Scientist: Which surface does this 69-residue minibinder cover? The target is a fluoroacetyl-CoA-specific thioesterase-like domain-containing protein from Stackebrandtia.

Target sequence: MRDLTELDPTALQDVSGRVETIVTQADTAQSLGSGDVPVLGTPRVLALAEAAIVMSLTRRIPTTMTTVGTRVRLRHLAAVPLGRMVAARARLRGRDGNKLTFDISLVDGDNNLVADGEIERALVDRADFLTRLD

Starting binder: MTRIYELQFEINGREYEARLEIDDDDDDDRLTVTLSFGGHRAEANQPFEIESEEELQREFGPVVEILVQ

Backbone model:
């Protein structure tokens, strides 16, 4: 296993990202198999939060590295109906070795809180990670 | 100053056209980056860098992939 390349400490200062989308049929709990109602499904809430994290890290880590999700704490607090806007935000709280911890939140188009939580991701060497899967 | 790139992505056999805006504030060493495609928008502040369209496609592909499933 290769040692991780040292990352410049300043590359991870003030890391944040945001994604927004309109809830489609494919995003609903019904379509995702996580419920039987046509509202934004909890798995998709998580996916949007992770997209905000990935966006926040884009161009901040070398292309030889990536992050993979390791731990999630999520509260899904409100429904977002099909056709409505939802936005996810992520902010890096801190780094401990190869562990990155993010605070995340989602709001709807009226800025009502939809979800919040915490996501940990492991910063890994891309080639080493993929080699271990073989 | 705003740089605009028109990027193409192919995810699972489907093509997506995306617009990447990189907004350079001369008073700040961070760039505002906005990626837009379909009904999606992604934003972040990032350190300055100069890259080709090919590098940008490679770097922003994962965001597109997540948003389109």
């Amino acid at each position: 296993m290769r040692d991780l390349t040292e990352l410049d400490p300043t590359a991870l200062q003030d890391v944040s990202g945001r994604v927004e989308t309109i809830v489609t049929q494919a995003d609903t709990a019904q379509s995702l198999g996580s419920g039987d109602v046509p509202v934004l499904g909890t798995p998709r809430v998580l996916a949007l939060a992770e997209a905000a994290i990935v966006m926040s890290l884009t161009r901040r880590i070398p292309t030889t590295m990536t992050t993979v999700g390791t731990r999630v704490r999520l509260r899904h607090l409100a429904a977002v109906p099909l056709g409505r806007m939802v936005a996810a935000r992520a902010r890096l709280r801190g780094r401990d070795g190869n562990k990155l911890t993010f605070d995340i939140s989602l709001v709807d188009g009226d800025n009502n809180l939809v979800a919040d939580g915490e996501i940990e991701r492991a910063l890994v060497d891309r080639a080493d990670f993929l080699t271990r899967l073989d | 100053m705003t740089r605009i790139y028109e990027l193409q992505f192919e995810i699972n056999g489907r093509e997506y056209e995306a617009r990447l805006e990189i907004d350079d504030d001369d008073d700040d060493d961070r760039l505002t980056v906005t990626l837009s495609f379909g009904g999606h928008r992604a934003e972040a502040n990032q350190p300055f860098e100069i890259e080709s369209e090919e590098e940008l496609q490679r770097e922003f592909g994962p965001v597109v992939e997540i948003l389109v499933q």

Colleague: It covers a target strand around Arg18 to Thr21, a helix bearing Ala51, Val54 and Met55, and the loop from Thr58 to Arg60. The binder's fourth strand pairs with that strand, and its helix lies against the helix and loop. Every structure and outcome here is computed, not measured.

Scientist: Take binder arginine 30 to lysine, glutamine 46 to asparagine, glutamate 51 to leucine and glutamate 59 to lysine. Arg30 pairs with target Asp14, and the others touch target Arg59, Glu51 only faintly. How does engagement change?

Colleague: Predicted engagement weakens greatly, with no reliable pose. Lys59 may repel the target arginine, but the four effects are inseparable.

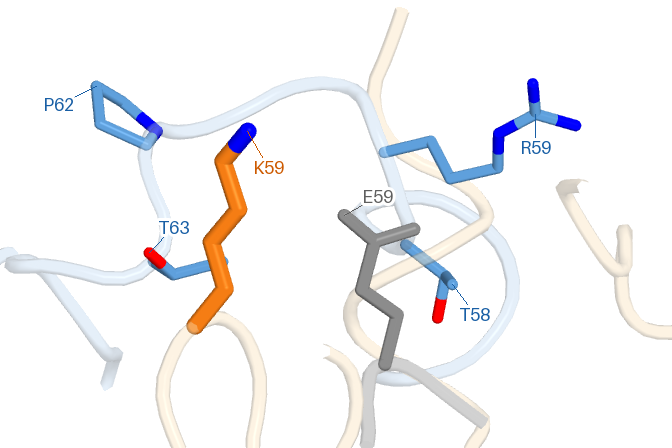
Glutamate 59 to lysine, overlaid on the earlier pose near target Arg59, with old side chains gray, new orange and target residues blue. The close-ups each come from a single predicted structure, whose polar contacts are dashed; the description keeps to bonds found in a majority of the models.

Scientist: Binder Ala42 rests on target Val19 and Met55. Is alanine 42 to phenylalanine worse at binding?

Colleague: Yes, it is predicted to be worse, and its placement is uncertain. The ring probably doesn't fit.

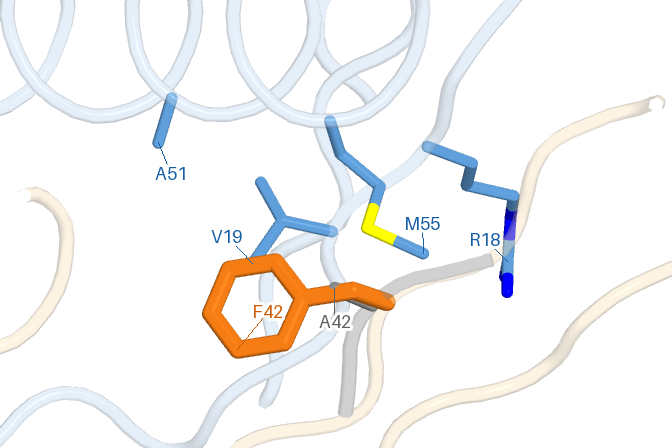
Alanine 42 to phenylalanine beside target Val19 and Met55.

Scientist: Binder Phe60 lies against target Met55, Thr58 and Arg59. Does phenylalanine 60 to tyrosine weaken binding?

Colleague: No, predicted binding is far stronger, making this the working design. Tyrosine keeps the same neighbours, while binder Arg30 gains hydrogen bonds to the target's Thr10 and Gln13 backbone. A hydroxyl may suit this partly polar spot, though it shows no bond of its own.

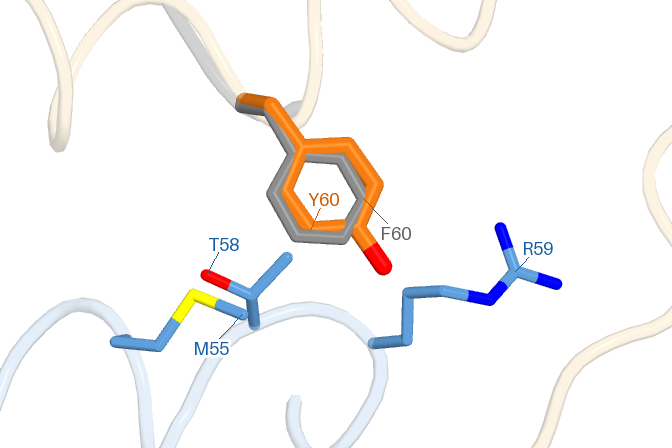
Phenylalanine 60 to tyrosine against target Met55, Thr58 and Arg59.

Scientist: Consider arginine 30 to glutamate, glutamate 43 to arginine, glutamine 46 to glutamate and glutamate 59 to tryptophan. Binder Arg30 and Gln46 bond to target backbone, while Glu43 and Glu59 pair with target Arg18 and Arg59. Would binding suffer?

Colleague: Yes, severely, in the prediction. The new glutamates pair with target Arg60 and Arg59, and tryptophan spreads along that loop, but this apparently cannot replace the lost hydrogen bonds and original salt bridges.

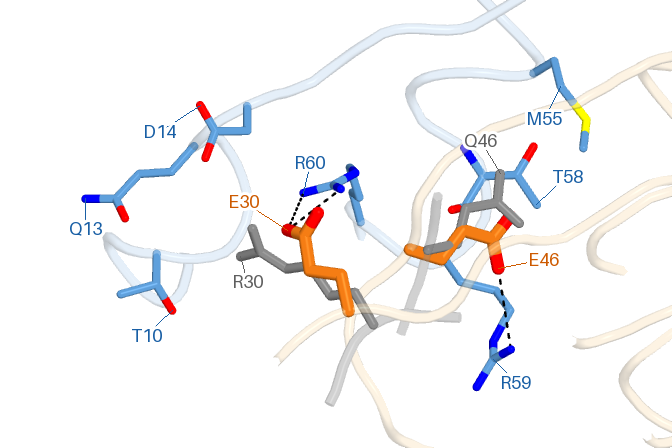
Glutamine 46 to glutamate and arginine 30 to glutamate near target Arg59 and Arg60.

Scientist: Binder Gln46 hydrogen-bonds to the backbone of target Met55 and Thr58. Does glutamine 46 to alanine alone make the binder stickier?

Colleague: No, it is modelled as much less sticky. Alanine hardly reaches the target and has no amide, which likely leaves this stretch unanchored.

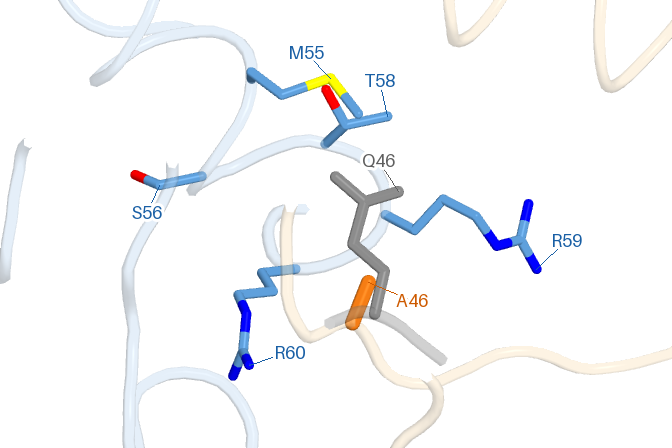
Glutamine 46 to alanine near target Met55 and Thr58.

Scientist: Try proline 47 to alanine, glutamate 49 to aspartate, isoleucine 50 to leucine and arginine 58 to histidine. Only binder Pro47 has firm contacts, with target Arg59 and Arg60. Is this variant stronger?

Colleague: No, predicted binding is weaker. Ala47 keeps the backbone bond to target Arg59 but stops packing against Arg60, one possible cause.

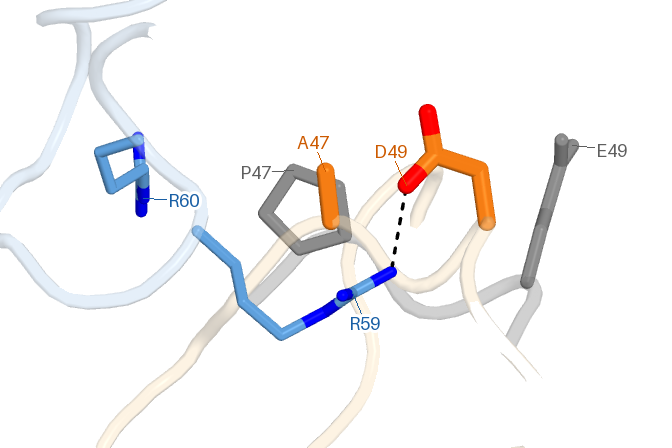
Proline 47 to alanine and glutamate 49 to aspartate near target Arg59 and Arg60.

Scientist: What about arginine 41 to tyrosine, glutamate 43 to alanine, valine 63 to isoleucine and isoleucine 66 to leucine? The first two pair with the target's strand, and the others touch its helix. How does engagement respond?

Colleague: It weakens in the model. Strand pairing and helix contacts survive, but the salt bridge to target Arg18 goes, as does some neighbouring packing. Either loss could contribute.

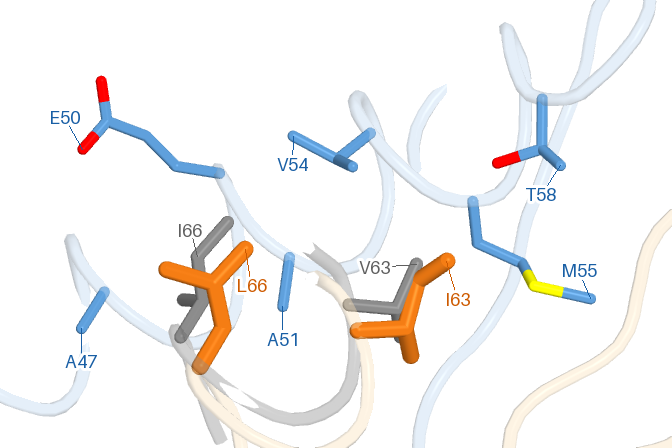
Isoleucine 66 to leucine and valine 63 to isoleucine against target Ala51, Val54 and Met55.

Scientist: Binder Ala44 touches target Met55. Is alanine 44 to valine worse?

Colleague: Yes, predicted binding declines. Valine also reaches target Ser56, but binder Arg30 loses its hydrogen bonds, suggesting that the added bulk nudges the interface apart.

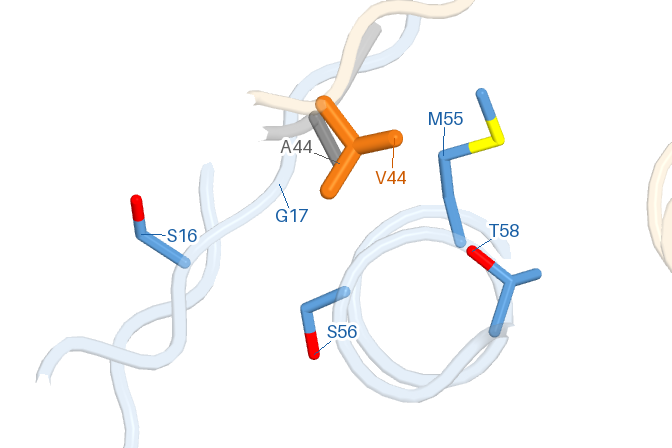
Alanine 44 to valine near target Met55 and Ser56.

Scientist: Binder Glu51, in a loop, has no lasting target contact. I wonder whether glutamate 51 to alanine makes a weaker binder.

Colleague: It is predicted to be stronger, and becomes the working design. Alanine only grazes target Arg59, but binder Glu49 gains a backbone bond there and Ile66 reaches target Ala47. The benefit is probably indirect.

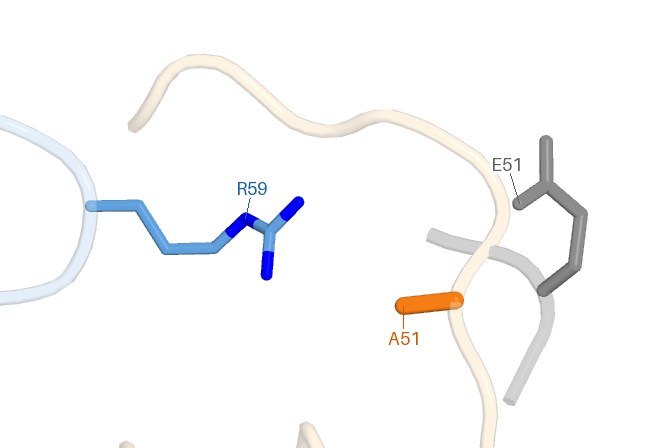
Glutamate 51 to alanine near target Arg59.

Scientist: Returning to binder Ala44, against target Met55, would binding suffer with alanine 44 to arginine?

Colleague: Yes, predicted binding falls sharply. Arginine bonds to the target's Met55 and Thr58 backbone but brings positive charge near its Arg60. As with valine, binder Arg30 loses its bonds, so size is the likely shared problem.

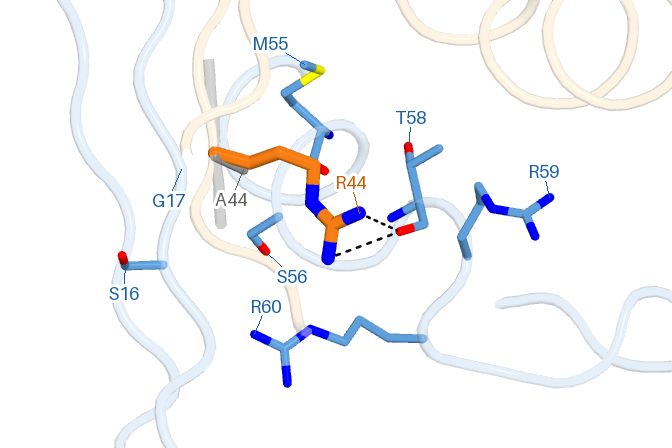
Alanine 44 to arginine near target Met55, Thr58 and Arg60.

Scientist: Binder Asn45 has a backbone hydrogen bond with target Arg60. Is asparagine 45 to valine stickier?

Colleague: No, it is modelled as about equally sticky and isn't kept. The bond persists, presumably because it needs no particular side chain.

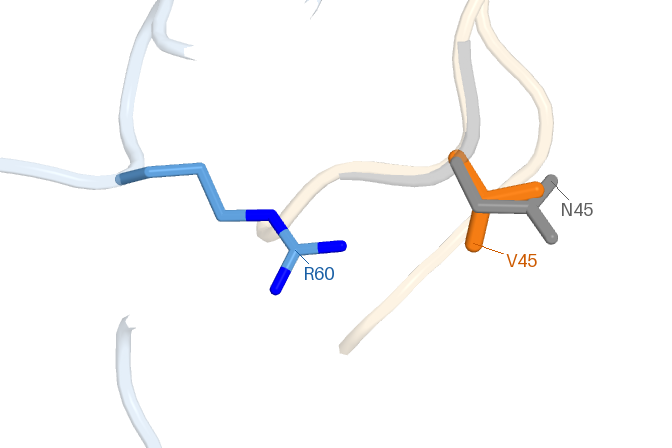
Asparagine 45 to valine beside target Arg60.

Scientist: Binder Gln46 still bonds to target Met55 and Thr58. Is glutamine 46 to alanine stronger in the current working design?

Colleague: No, again it is predicted to be weaker. Both bonds vanish, along with those of binder Arg30, suggesting that glutamine steadies the surrounding interface.

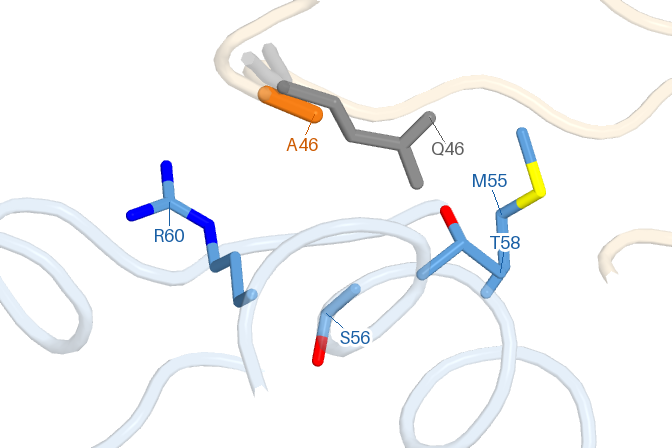
Glutamine 46 to alanine near target Met55, Thr58 and Arg60.

Scientist: Now take glycine 39 to arginine, asparagine 45 to valine, isoleucine 50 to alanine and glutamate 53 to lysine. Binder Gly39 brushes target Glu20 to Ile22, Asn45 bonds to target Arg60, and the others lack stable contacts. What happens to engagement?

Colleague: Predicted engagement strengthens, and all four enter the working design. Arg39 hydrogen-bonds to target Thr21 and Ile22, lies against Thr24 and forms a salt bridge with Asp27, despite the target's nearby Arg44. That reach could explain the gain, but no variant isolates it.

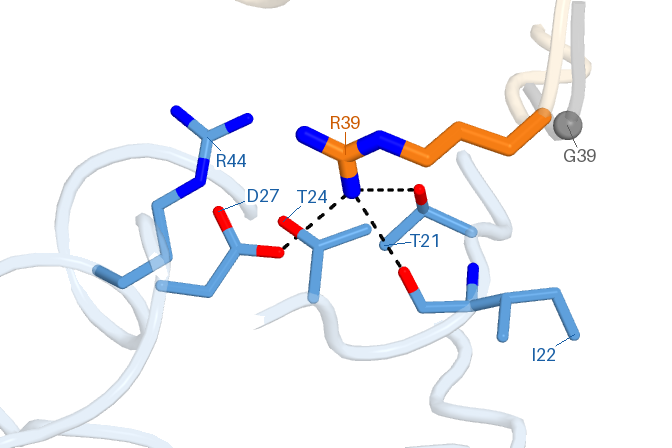
Glycine 39 to arginine among target Thr21, Ile22, Thr24, Asp27 and Arg44.

Scientist: Consider arginine 30 to isoleucine, glutamate 49 to lysine, glutamate 55 to glutamine and glutamine 69 to isoleucine. Binder Arg30 bonds to target Thr10 and Gln13, Glu49 bonds to target Arg59, and the others make glancing contact. Is that worse?

Colleague: Yes, far worse by prediction, with no dependable arrangement. Losing Arg30's bonds and making the binder less acidic near target Arg59 are both plausible causes.

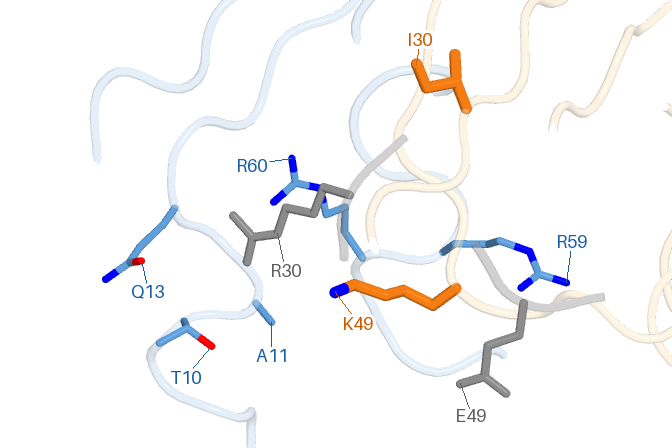
Arginine 30 to isoleucine and glutamate 49 to lysine, overlaid on the earlier pose near target Thr10, Gln13 and Arg59.

Scientist: Binder Arg41 packs against target Glu20, and their backbones pair. Does arginine 41 to tyrosine alone weaken binding?

Colleague: Yes, the predicted loss is large. The binder shifts and tyrosine makes no lasting contact. Arginine may suit the acidic neighbour better, although tyrosine keeps the pairing in the earlier combined variant, so context seems to matter.

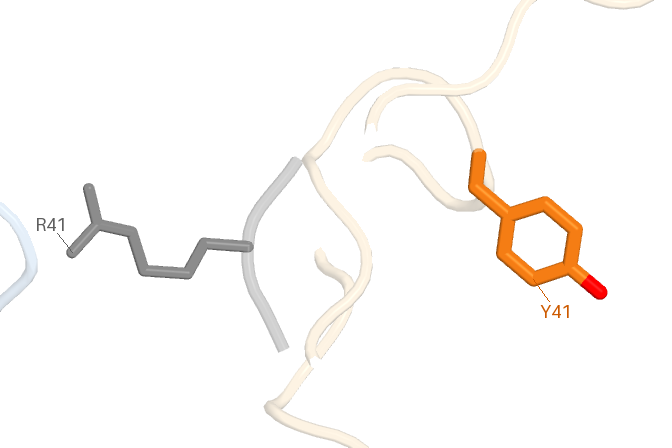
Arginine 41 to tyrosine, with the old binder overlaid on the new pose.

Scientist: Binder Phe37, in the third strand, has no regular target contact. Would binding suffer with phenylalanine 37 to valine?

Colleague: No, it is expected to hold steady, probably because valine also stays off the target. The working design stands.

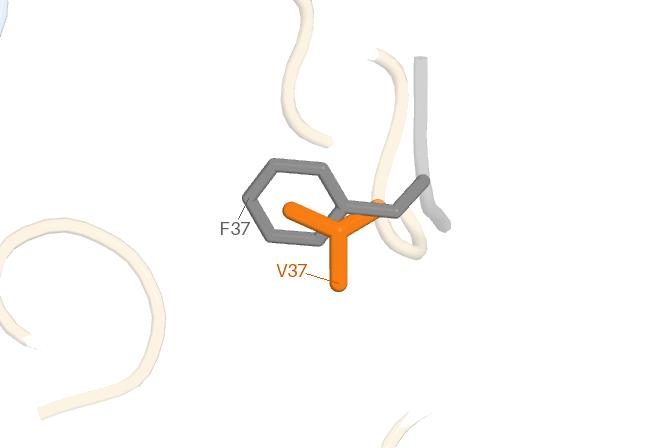
Phenylalanine 37 to valine, with no target residue close enough to draw.

Scientist: Binder Pro62, in the helix, skims target Val54. Does proline 62 to glutamate add stickiness?

Colleague: No, the prediction is about the same, so proline stays. Glutamate packs against that valine, but its charge gains no partner, which may be why little changes.

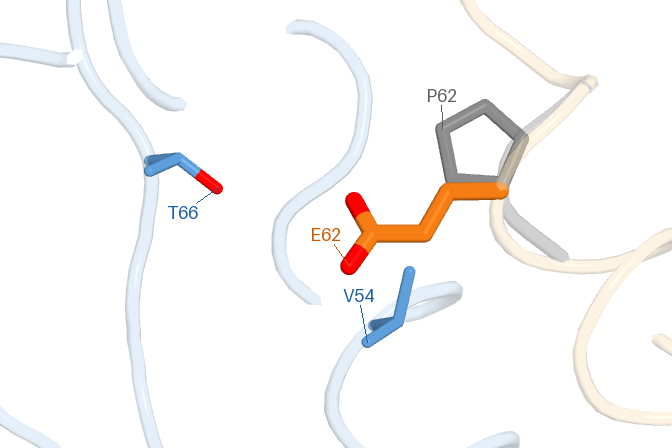
Proline 62 to glutamate near target Val54 and Thr66.

Scientist: Try alanine 42 to leucine, glutamate 43 to valine, leucine 56 to glutamate and glutamate 59 to lysine. The first two touch target Met55 and Arg18, respectively; Leu56 grazes target Arg59, and Glu59 pairs with it. Is this stronger?

Colleague: No, it is predicted to be much weaker, without a trustworthy pose. Crowding at binder position 42 and charge reversal at 59 are both suspects.

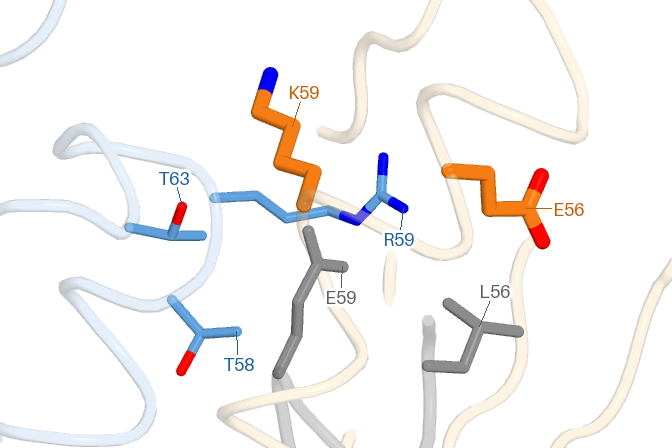
Glutamate 59 to lysine and leucine 56 to glutamate, overlaid on the earlier pose near target Arg59.

Scientist: Take arginine 39 to glutamine, glutamate 49 to aspartate, glutamate 59 to valine and leucine 67 to glutamine. Binder Arg39 pairs with target Asp27, both glutamates contact target Arg59, and Leu67 covers target Val19 and Ala51. How does engagement change?

Colleague: Predicted engagement drops steeply, and the placement is unresolved. Removing two salt bridges and putting a polar group on a hydrophobic patch could each contribute.

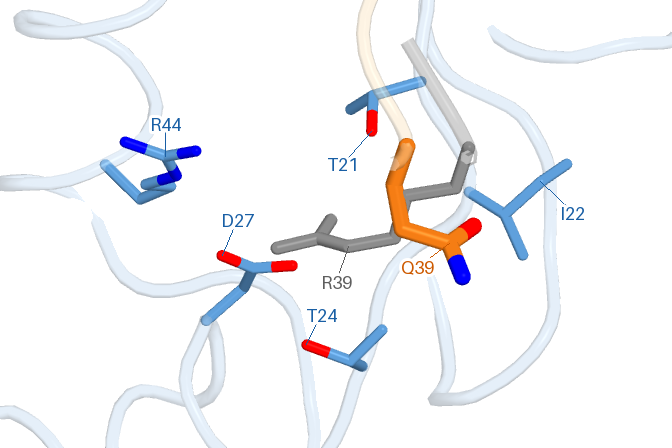
Arginine 39 to glutamine, overlaid on the earlier pose near target Thr21 and Asp27.

Scientist: Which design comes out best overall?

Colleague: The one carrying Arg39, Val45, Ala50, Ala51, Lys53 and Tyr60. It is predicted to bind far better than the starting binder, with a confidently modelled interface.

Its sequence is: MTRIYELQFEINGREYEARLEIDDDDDDDRLTVTLSFGRHRAEAVQPFEAASKEELQREYGPVVEILVQ

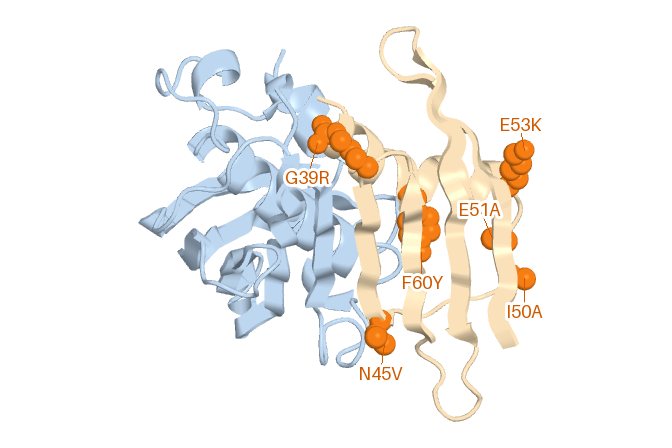
The final complex, with the target pale blue, the binder pale orange and changed side chains as orange spheres.

Scientist: So what does this target want from a binder?

Colleague: The predictions favor a strand paired with target Arg18 and Glu20, with arginine at binder position 41 and small alanines at 42 and 44 against target Met55. They favor glutamine at binder position 46 to bond with target backbone, tyrosine at 60 beside it, and alanine over glutamate at 51.

With less direct support, they favor binder arginines at 30 and 39 for the flanking hydrogen bonds, glutamate at 59 facing target Arg59, and hydrophobic residues at 63, 66 and 67 over the target's helix. Binder positions 37, 45 and 62 tolerate the substitutions tried. The predictions argue against bulk at 42 or 44, losing the amide at 46 and, more tentatively, adding positive charge beside target Arg59 and Arg60.